# Designing a minibinder for a Streptomyces STAS domain

The target is a STAS domain-containing protein from an unclassified Streptomyces.

Target sequence: MANGWTVVEANEEVDMAFAPLVQAAVVRRLAEGQRHFVLDLCGTRFLDSMGLGMIVAITKHIKTGHGSLRIACADKWLLRVFSLGGLRHVYSFHDSVEQAIAQSPGTSTWPVRSATGHS

Starting minibinder: STEELRKLLVRLFEKHIKLLEIEDEEYIENMDEDIEEIVKFAEENDIEAVMKFLQGIEEVVDAQ

Folding the sequences together gives this model.
């Protein structure tokens, strides 16, 4: 854990093959009492509709566990993929994991606005 | 068609709200503008491709 965040690193390709592994990891961490996650997409080069849908599924698991999720992603193309999927305002987007974890989660609730970290 | 795309987007946004229990008033207030921006993008590029992309998302969301 880093500053109260559990960082989950995504693969270079985020699709249907990726999601079961990340979902299982998130569910296990929730069972262990972790609540606040950063999905690290900084190394991700490909994100399709099925991968994005599975990110929504992971989001639901975290929200059901009363946690929070931030996205580390600076790639404009990937950010457009989230926008096209109707998820532009669901997540707090951060340019790096370092930025995403800069403030501890405390009692953060969903969605966490990125107004202070976005310009 | 554009009308089919708009209906799909409304349906998907509503599924996001329901599944994720979104209570953020700003998200709901901006929904119409966000939908129209996506529609405009699709009209300028490829409506069919955007619809297939959204249907892929919807299939996974529906399985939850």
């Amino acid at each position: 854990m880093a500053n109260g965040w559990t960082v989950v690193e995504a693969n270079e390709e985020v699709d249907m093959a990726f999601a079961p592994l990340v979902q299982a990891a998130v569910v296990r961490r929730l069972a262990e009492g972790q609540r606040h996650f950063v999905l690290d997409l900084c190394g991700t080069r490909f994100l399709d509709s099925m991968g994005l849908g599975m990110i929504v599924a992971i989001t639901k698991h975290i929200k059901t566990g009363h946690g929070s999720l931030r996205i580390a992603c600076a790639d404009k193309w990937l950010l457009r993929v989230f926008s096209l999927g109707g998820l532009r305002h669901v997540y707090s987007f951060h340019d790096s994991v370092e930025q995403a974890i800069a403030q501890s989660p405390g009692t953060s609730t969903w969605p966490v606005r990125s107004a202070t970290g976005h310009s | 068609s554009t009308e089919e795309l708009r209906k799909l987007l409304v349906r998907l946004f509503e599924k996001h709200i329901k599944l994720l229990e979104i209570e953020d008033e700003e998200y709901i207030e901006n929904m119409d503008e966000d939908i129209e921006e996506i529609v405009k993008f699709a009209e300028e590029n490829d409506i069919e491709a955007v619809m297939k992309f959204l249907q892929g998302i919807e299939e996974v969301v529906d399985a939850q």

All structures and outcomes here come from computer prediction rather than measurement, and real binding may differ.

## The loop after helix 1

What does p.Glu23Asp do in the binder's first loop?

Result: The variant comes out level with the baseline in the prediction and is not kept. Both side chains are acidic, and neither makes a lasting contact with the target, so the shortening has little to disturb.

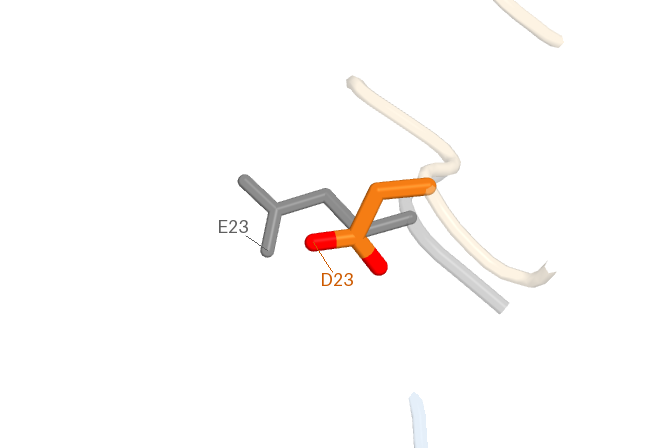
The p.Glu23Asp site, with no target residue near enough to draw; close-ups show old side chains in gray, new ones in orange and target residues in blue. In every panel, a dashed line is a polar contact in that particular model; the text follows the consensus of the predictions, so the two can differ.

How does p.Glu21Asp fare in the same loop?

Result: It ties in silico, and the baseline stays. Glu21 only grazes the target's Lys63, whereas Asp21 makes a backbone hydrogen bond to it. That extra bond brings no evident advantage.

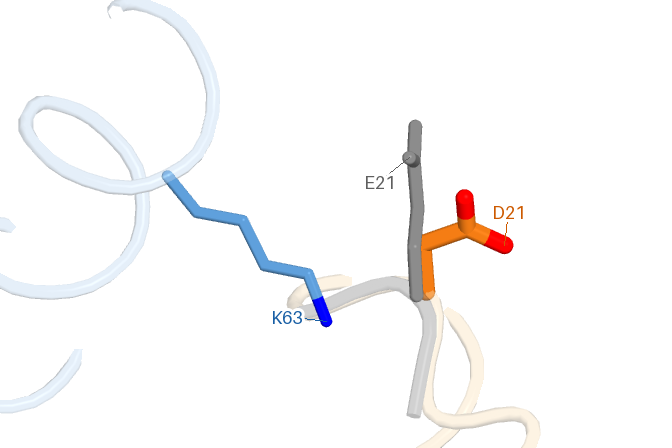
The p.Glu21Asp mutation beside target Lys63.

## Helices 1 and 2

What happens with p.Leu19Phe in helix 1?

Result: This variant outperforms the baseline in silico and replaces it. Leu19 rests against the target's Lys60 alone. Phe19 also reaches Val56 and Ala57 and makes a backbone hydrogen bond to Lys60, while the binder's Glu21 gains a salt bridge to that lysine. The broad ring probably helps by covering more nonpolar surface on this target helix.

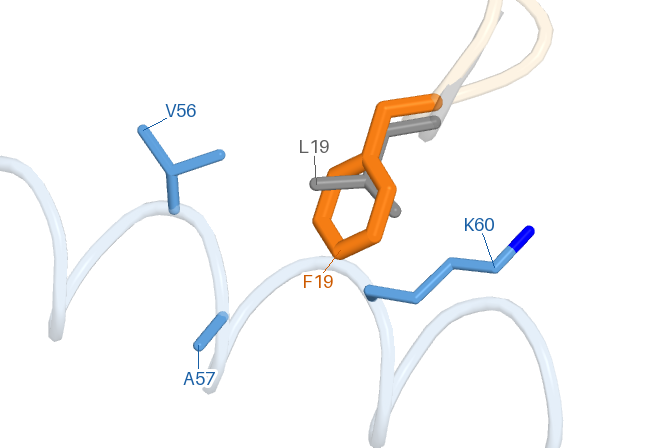
The p.Leu19Phe mutation with target Val56, Ala57 and Lys60.

What does p.Tyr27Val do in helix 2?

Result: It comes out behind in the prediction, so Tyr27 stays. Tyrosine hydrogen-bonds to the backbone of the target's Gly86 and lies against His89 and Val90. Valine keeps only the His89 contact. Short and lacking a hydroxyl, it seems unable to span this target loop.

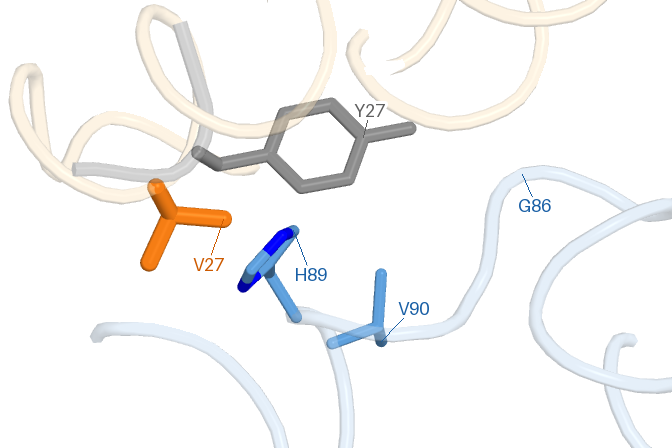
The p.Tyr27Val mutation with target Gly86, His89 and Val90.

## The first loop and its neighboring helices

How do p.Ile22Phe and p.Glu23Asp in the loop fare together with p.Ile57Val in helix 3?

Result: The combination underperforms in silico and is dropped. Ile22 just brushes the target's Val90, while Phe22 presses against Val90 and Pro111. Position 23 remains out of contact, Val57 keeps isoleucine's contacts with target Ser49 and Leu52, and the binder's Phe53 picks up Leu52. These contacts do not explain the loss. Asp23 was neutral alone, but this variant cannot separate the other mutations.

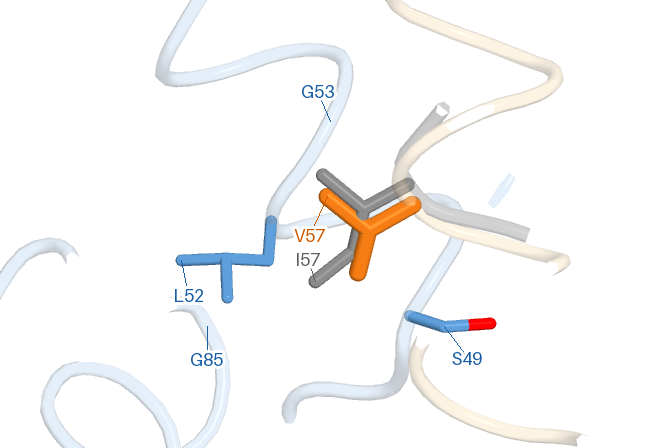
The p.Ile57Val mutation with target Ser49, Leu52, Gly53 and Gly85.

What if p.Glu23Asp is paired with p.Glu29Lys and p.Asp34Arg in helix 2?

Result: The trio comes out ahead in the prediction, and all three enter the baseline. Positions 23 and 29 have no stable target contact before or after. Asp34 hydrogen-bonds to the target's His89, and Arg34 lies against that residue instead. The two charge reversals make the binder less negative, which could matter, but neither is tested alone and neither can take the credit.

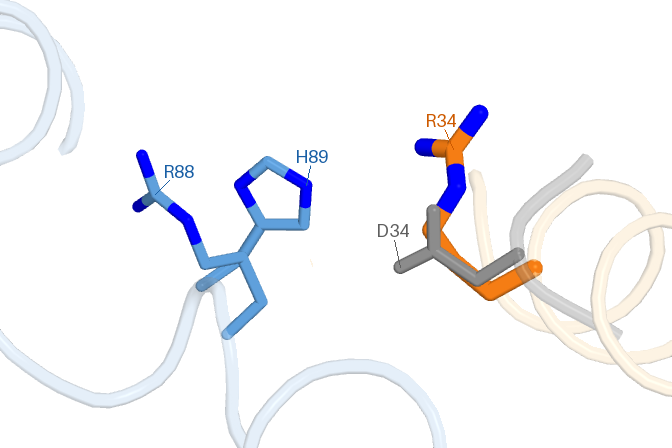
The p.Asp34Arg mutation with target Arg88 and His89.

What does the loop mutation p.Ile22Phe do by itself?

Result: It comes out far behind in the prediction and is discarded. Isoleucine's light touch on the target's Val90 gives way to a ring set against Val90 and Trp110. More contact is evidently no guarantee of a better design. The bulk may strain the binder's loop, though the contacts do not show why the loss is so large.

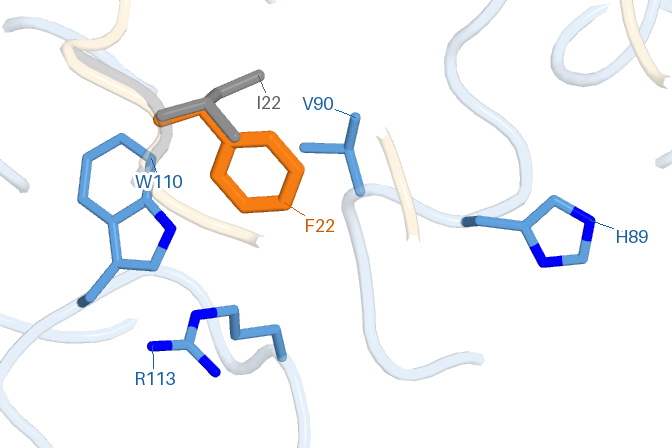
The p.Ile22Phe mutation with target His89, Val90, Trp110 and Arg113.

## Helix 3

How does p.Glu59Asp compare with the baseline?

Result: The two are about even in silico, and Glu59 stays. Glutamate skims the target's Met50, and the shorter aspartate has no persistent contact. Such a marginal touch appears to be dispensable.

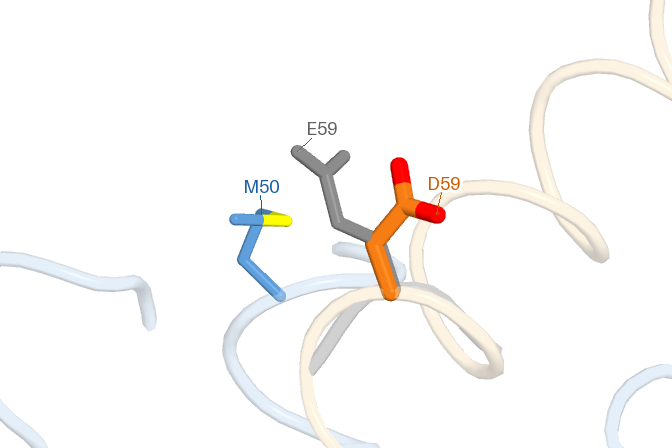
The p.Glu59Asp mutation near target Met50.

What comes of p.Leu54Val in the same helix?

Result: Val54 outperforms Leu54 in silico and joins the baseline. Leucine lightly touches the target's Leu84 and Gly85, and valine grazes only Leu84. Elsewhere, the binder's Leu12 now meets Gly85 and its Phe53 meets Leu52. The smaller side chain may let these neighbors settle closer to the target.

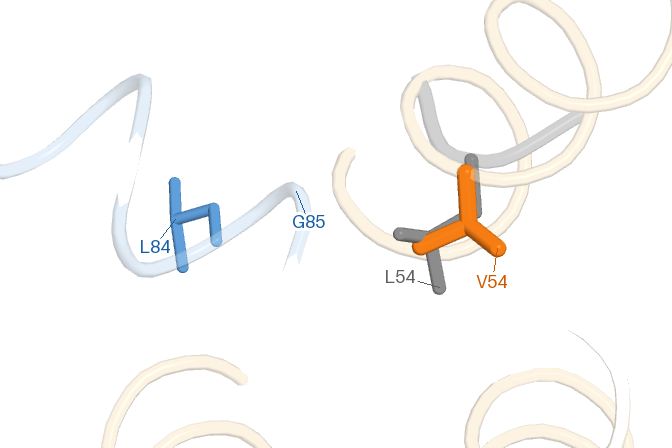
The p.Leu54Val mutation with target Leu84 and Gly85.

## Across the binding face

With Val54 in place, what does p.Ile22Phe do in the loop?

Result: The variant underperforms in silico, and Ile22 remains. Where isoleucine brushes the target's Val90, the ring leans on Val90 and Val112, and the binder's Tyr27 loses its contact with His89. Phe22 finds a different partner near the target's C-terminus in each variant, which suggests that it has no well-fitting pocket.

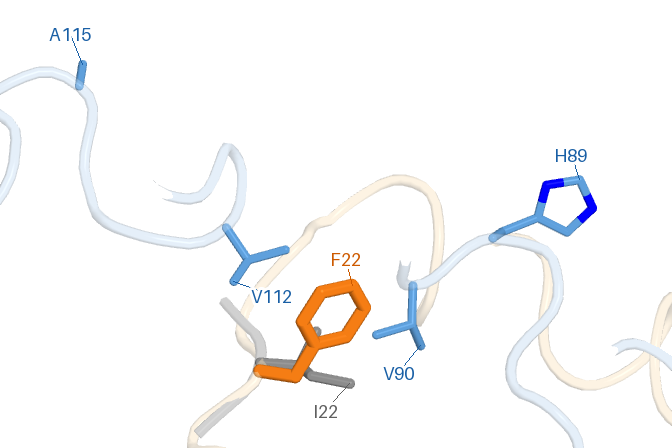
The p.Ile22Phe mutation with target His89, Val90, Val112 and Ala115.

What is the joint effect of p.His16Leu in helix 1, p.Ile57Val in helix 3 and p.Gln64Asn at the binder's end?

Result: The set comes out behind in the prediction and is not adopted. His16 hydrogen-bonds to the backbone of the target's Gly85 and nestles against Gly86 and Leu87. Leu16 keeps the latter two contacts and adds Val56, but its side chain cannot hydrogen-bond. Positions 57 and 64 still touch target Ser49 and Ala57, respectively. The missing bond is a plausible cause, although the mutations are confounded.

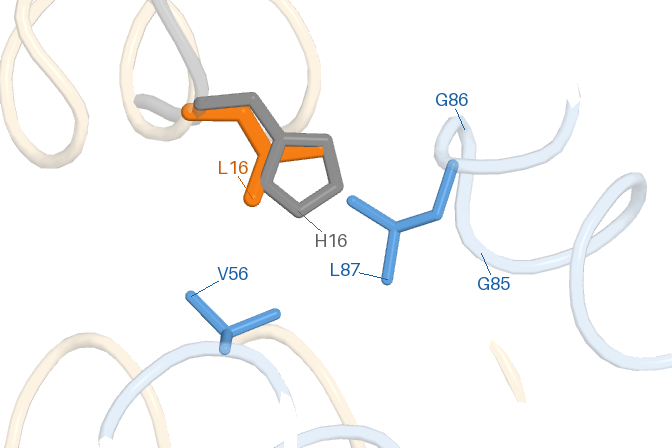
The p.His16Leu mutation with target Val56, Gly85, Gly86 and Leu87.

And what about p.Ile57Val on its own?

Result: It comes out level in the prediction, leaving the baseline unchanged. Both branched side chains sit against the target's Ser49, so isoleucine's extra carbon seems unnecessary. The previous loss therefore more likely involves Leu16, Asn64 or the combination.

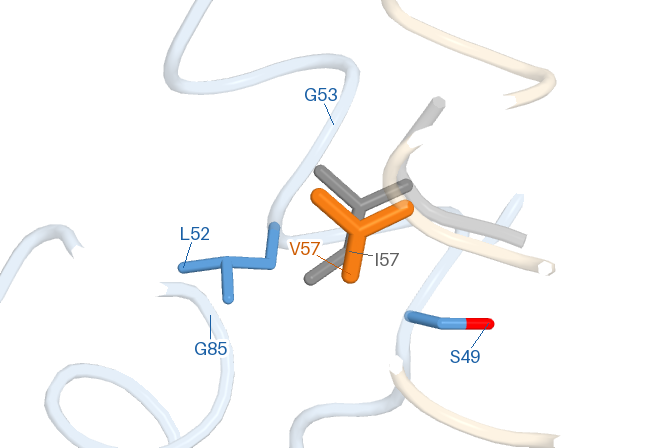
The p.Ile57Val mutation with target Ser49, Leu52, Gly53 and Gly85.

How does the first loop respond to p.Asp24Pro?

Result: This mutation underperforms in silico and is set aside. Asp24 grazes the target's Val112, while Pro24 has no regular partner. Nearby, the binder's Glu21 and Asp23 form backbone-to-backbone hydrogen bonds with target Ala115 and Arg113, respectively, and its Ile22 meets Val112. Proline restricts the backbone and may force a less favorable arrangement despite these additions.

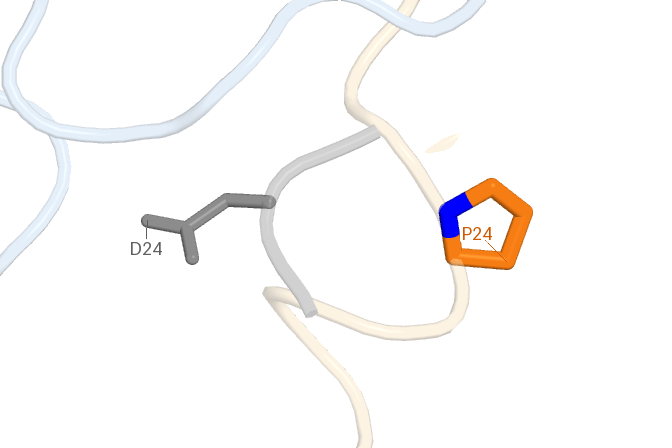
The p.Asp24Pro site, with the old binder overlaid on the new pose and no target residue near enough to draw.

What does p.Phe19Tyr change in helix 1?

Result: The variant matches the baseline in silico, and Phe19 is retained. Either ring lies against the target's Val56 and Lys60, with a backbone hydrogen bond to Lys60. The shared aromatic surface seems to be what counts, and the hydroxyl is simply tolerated.

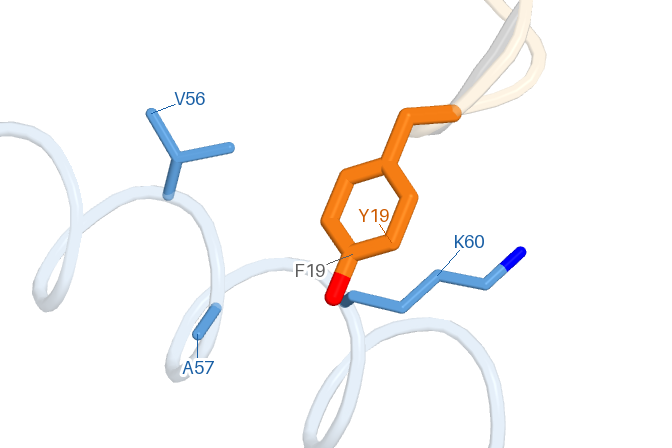
The p.Phe19Tyr mutation with target Val56, Ala57 and Lys60.

## Helices 2 and 3

How does p.Ile38Ser fare in helix 2?

Result: It comes out behind in the prediction, so Ile38 stays. Isoleucine fits against the target's Ser83 and Leu84, which the small, polar serine hardly reaches. The binder's Tyr27 also loses its contacts with His89 and Val90. New hydrogen bonds from binder Glu21 to target Ala115 and Thr116, and a contact from binder Ile22 to Val112, apparently cannot make up for the lost nonpolar packing.

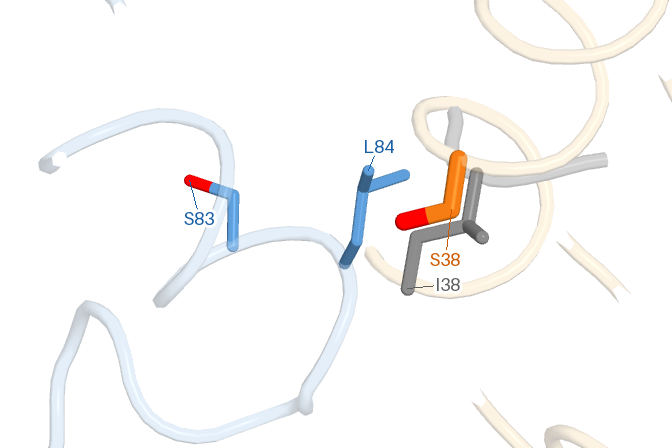
The p.Ile38Ser mutation with target Ser83 and Leu84.

What does p.Glu26Tyr do earlier in that helix?

Result: The prediction puts it on a par with the baseline, and it is not carried forward. Glu26 has no consistent target contact. Tyr26 rests on the target's Arg113, which also gains a salt bridge from the binder's Asp24. Again, added contact with the target's C-terminal stretch brings no gain.

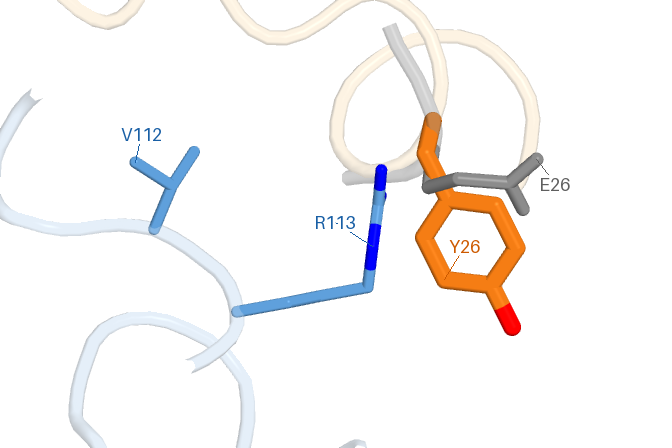
The p.Glu26Tyr mutation with target Val112 and Arg113.

What happens with p.Phe53Gly in helix 3?

Result: The variant underperforms by a wide margin in silico and is rejected. Phe53 fills the space among the target's Ser49, Leu52, Val81 and Leu84, while glycine keeps only a faint touch on Ser49. Removing the ring probably leaves a hydrophobic cavity, and flexible glycine may also weaken the helix.

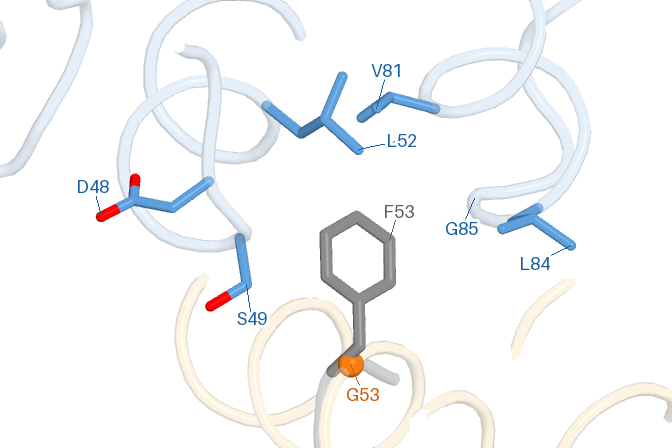
The p.Phe53Gly mutation with target Asp48, Ser49, Leu52, Val81, Leu84 and Gly85.

## What this target wants from a binder

The best design carries p.Leu19Phe, p.Glu23Asp, p.Glu29Lys, p.Asp34Arg and p.Leu54Val. It comes out far ahead of the starting design in the prediction, with a confidently modelled interface.

Final minibinder: STEELRKLLVRLFEKHIKFLEIDDEEYIKNMDERIEEIVKFAEENDIEAVMKFVQGIEEVVDAQ

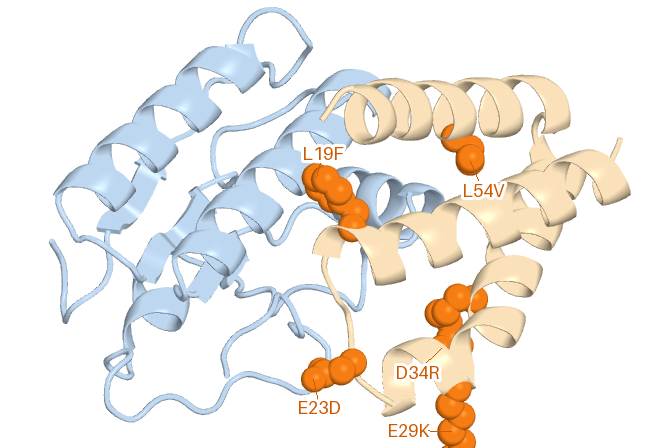
The final complex, with the target in pale blue, the binder in pale orange and side chains that differ from the start as orange spheres.

The predictions favor nonpolar bulk at three binder positions: Phe53 among target Leu52, Val81 and Leu84, Ile38 against Ser83 and Leu84, and an aromatic ring at 19 over Val56 and Lys60. Valine is preferred to leucine at 54, and does as well as isoleucine at 57. Binder Leu12, Phe13, Leu20, Phe41, Val60 and Val61 complete the nonpolar face, though none is varied here.

Along the target's Gly85 to Val90 stretch, the favored designs combine packing with hydrogen bonds to the backbone, supplied by binder Tyr27 and His16. The evidence is more direct for Tyr27. Binder Lys29 and Arg34 are supported only as part of a combination.

The predictions disfavor replacing binder Tyr27, Ile38 or Phe53 with small residues, or placing phenylalanine at 22 or proline at 24. Extra contacts with the target's C-terminal stretch give no predicted benefit in these variants, so the main patch of helices and its adjoining loop deserves priority.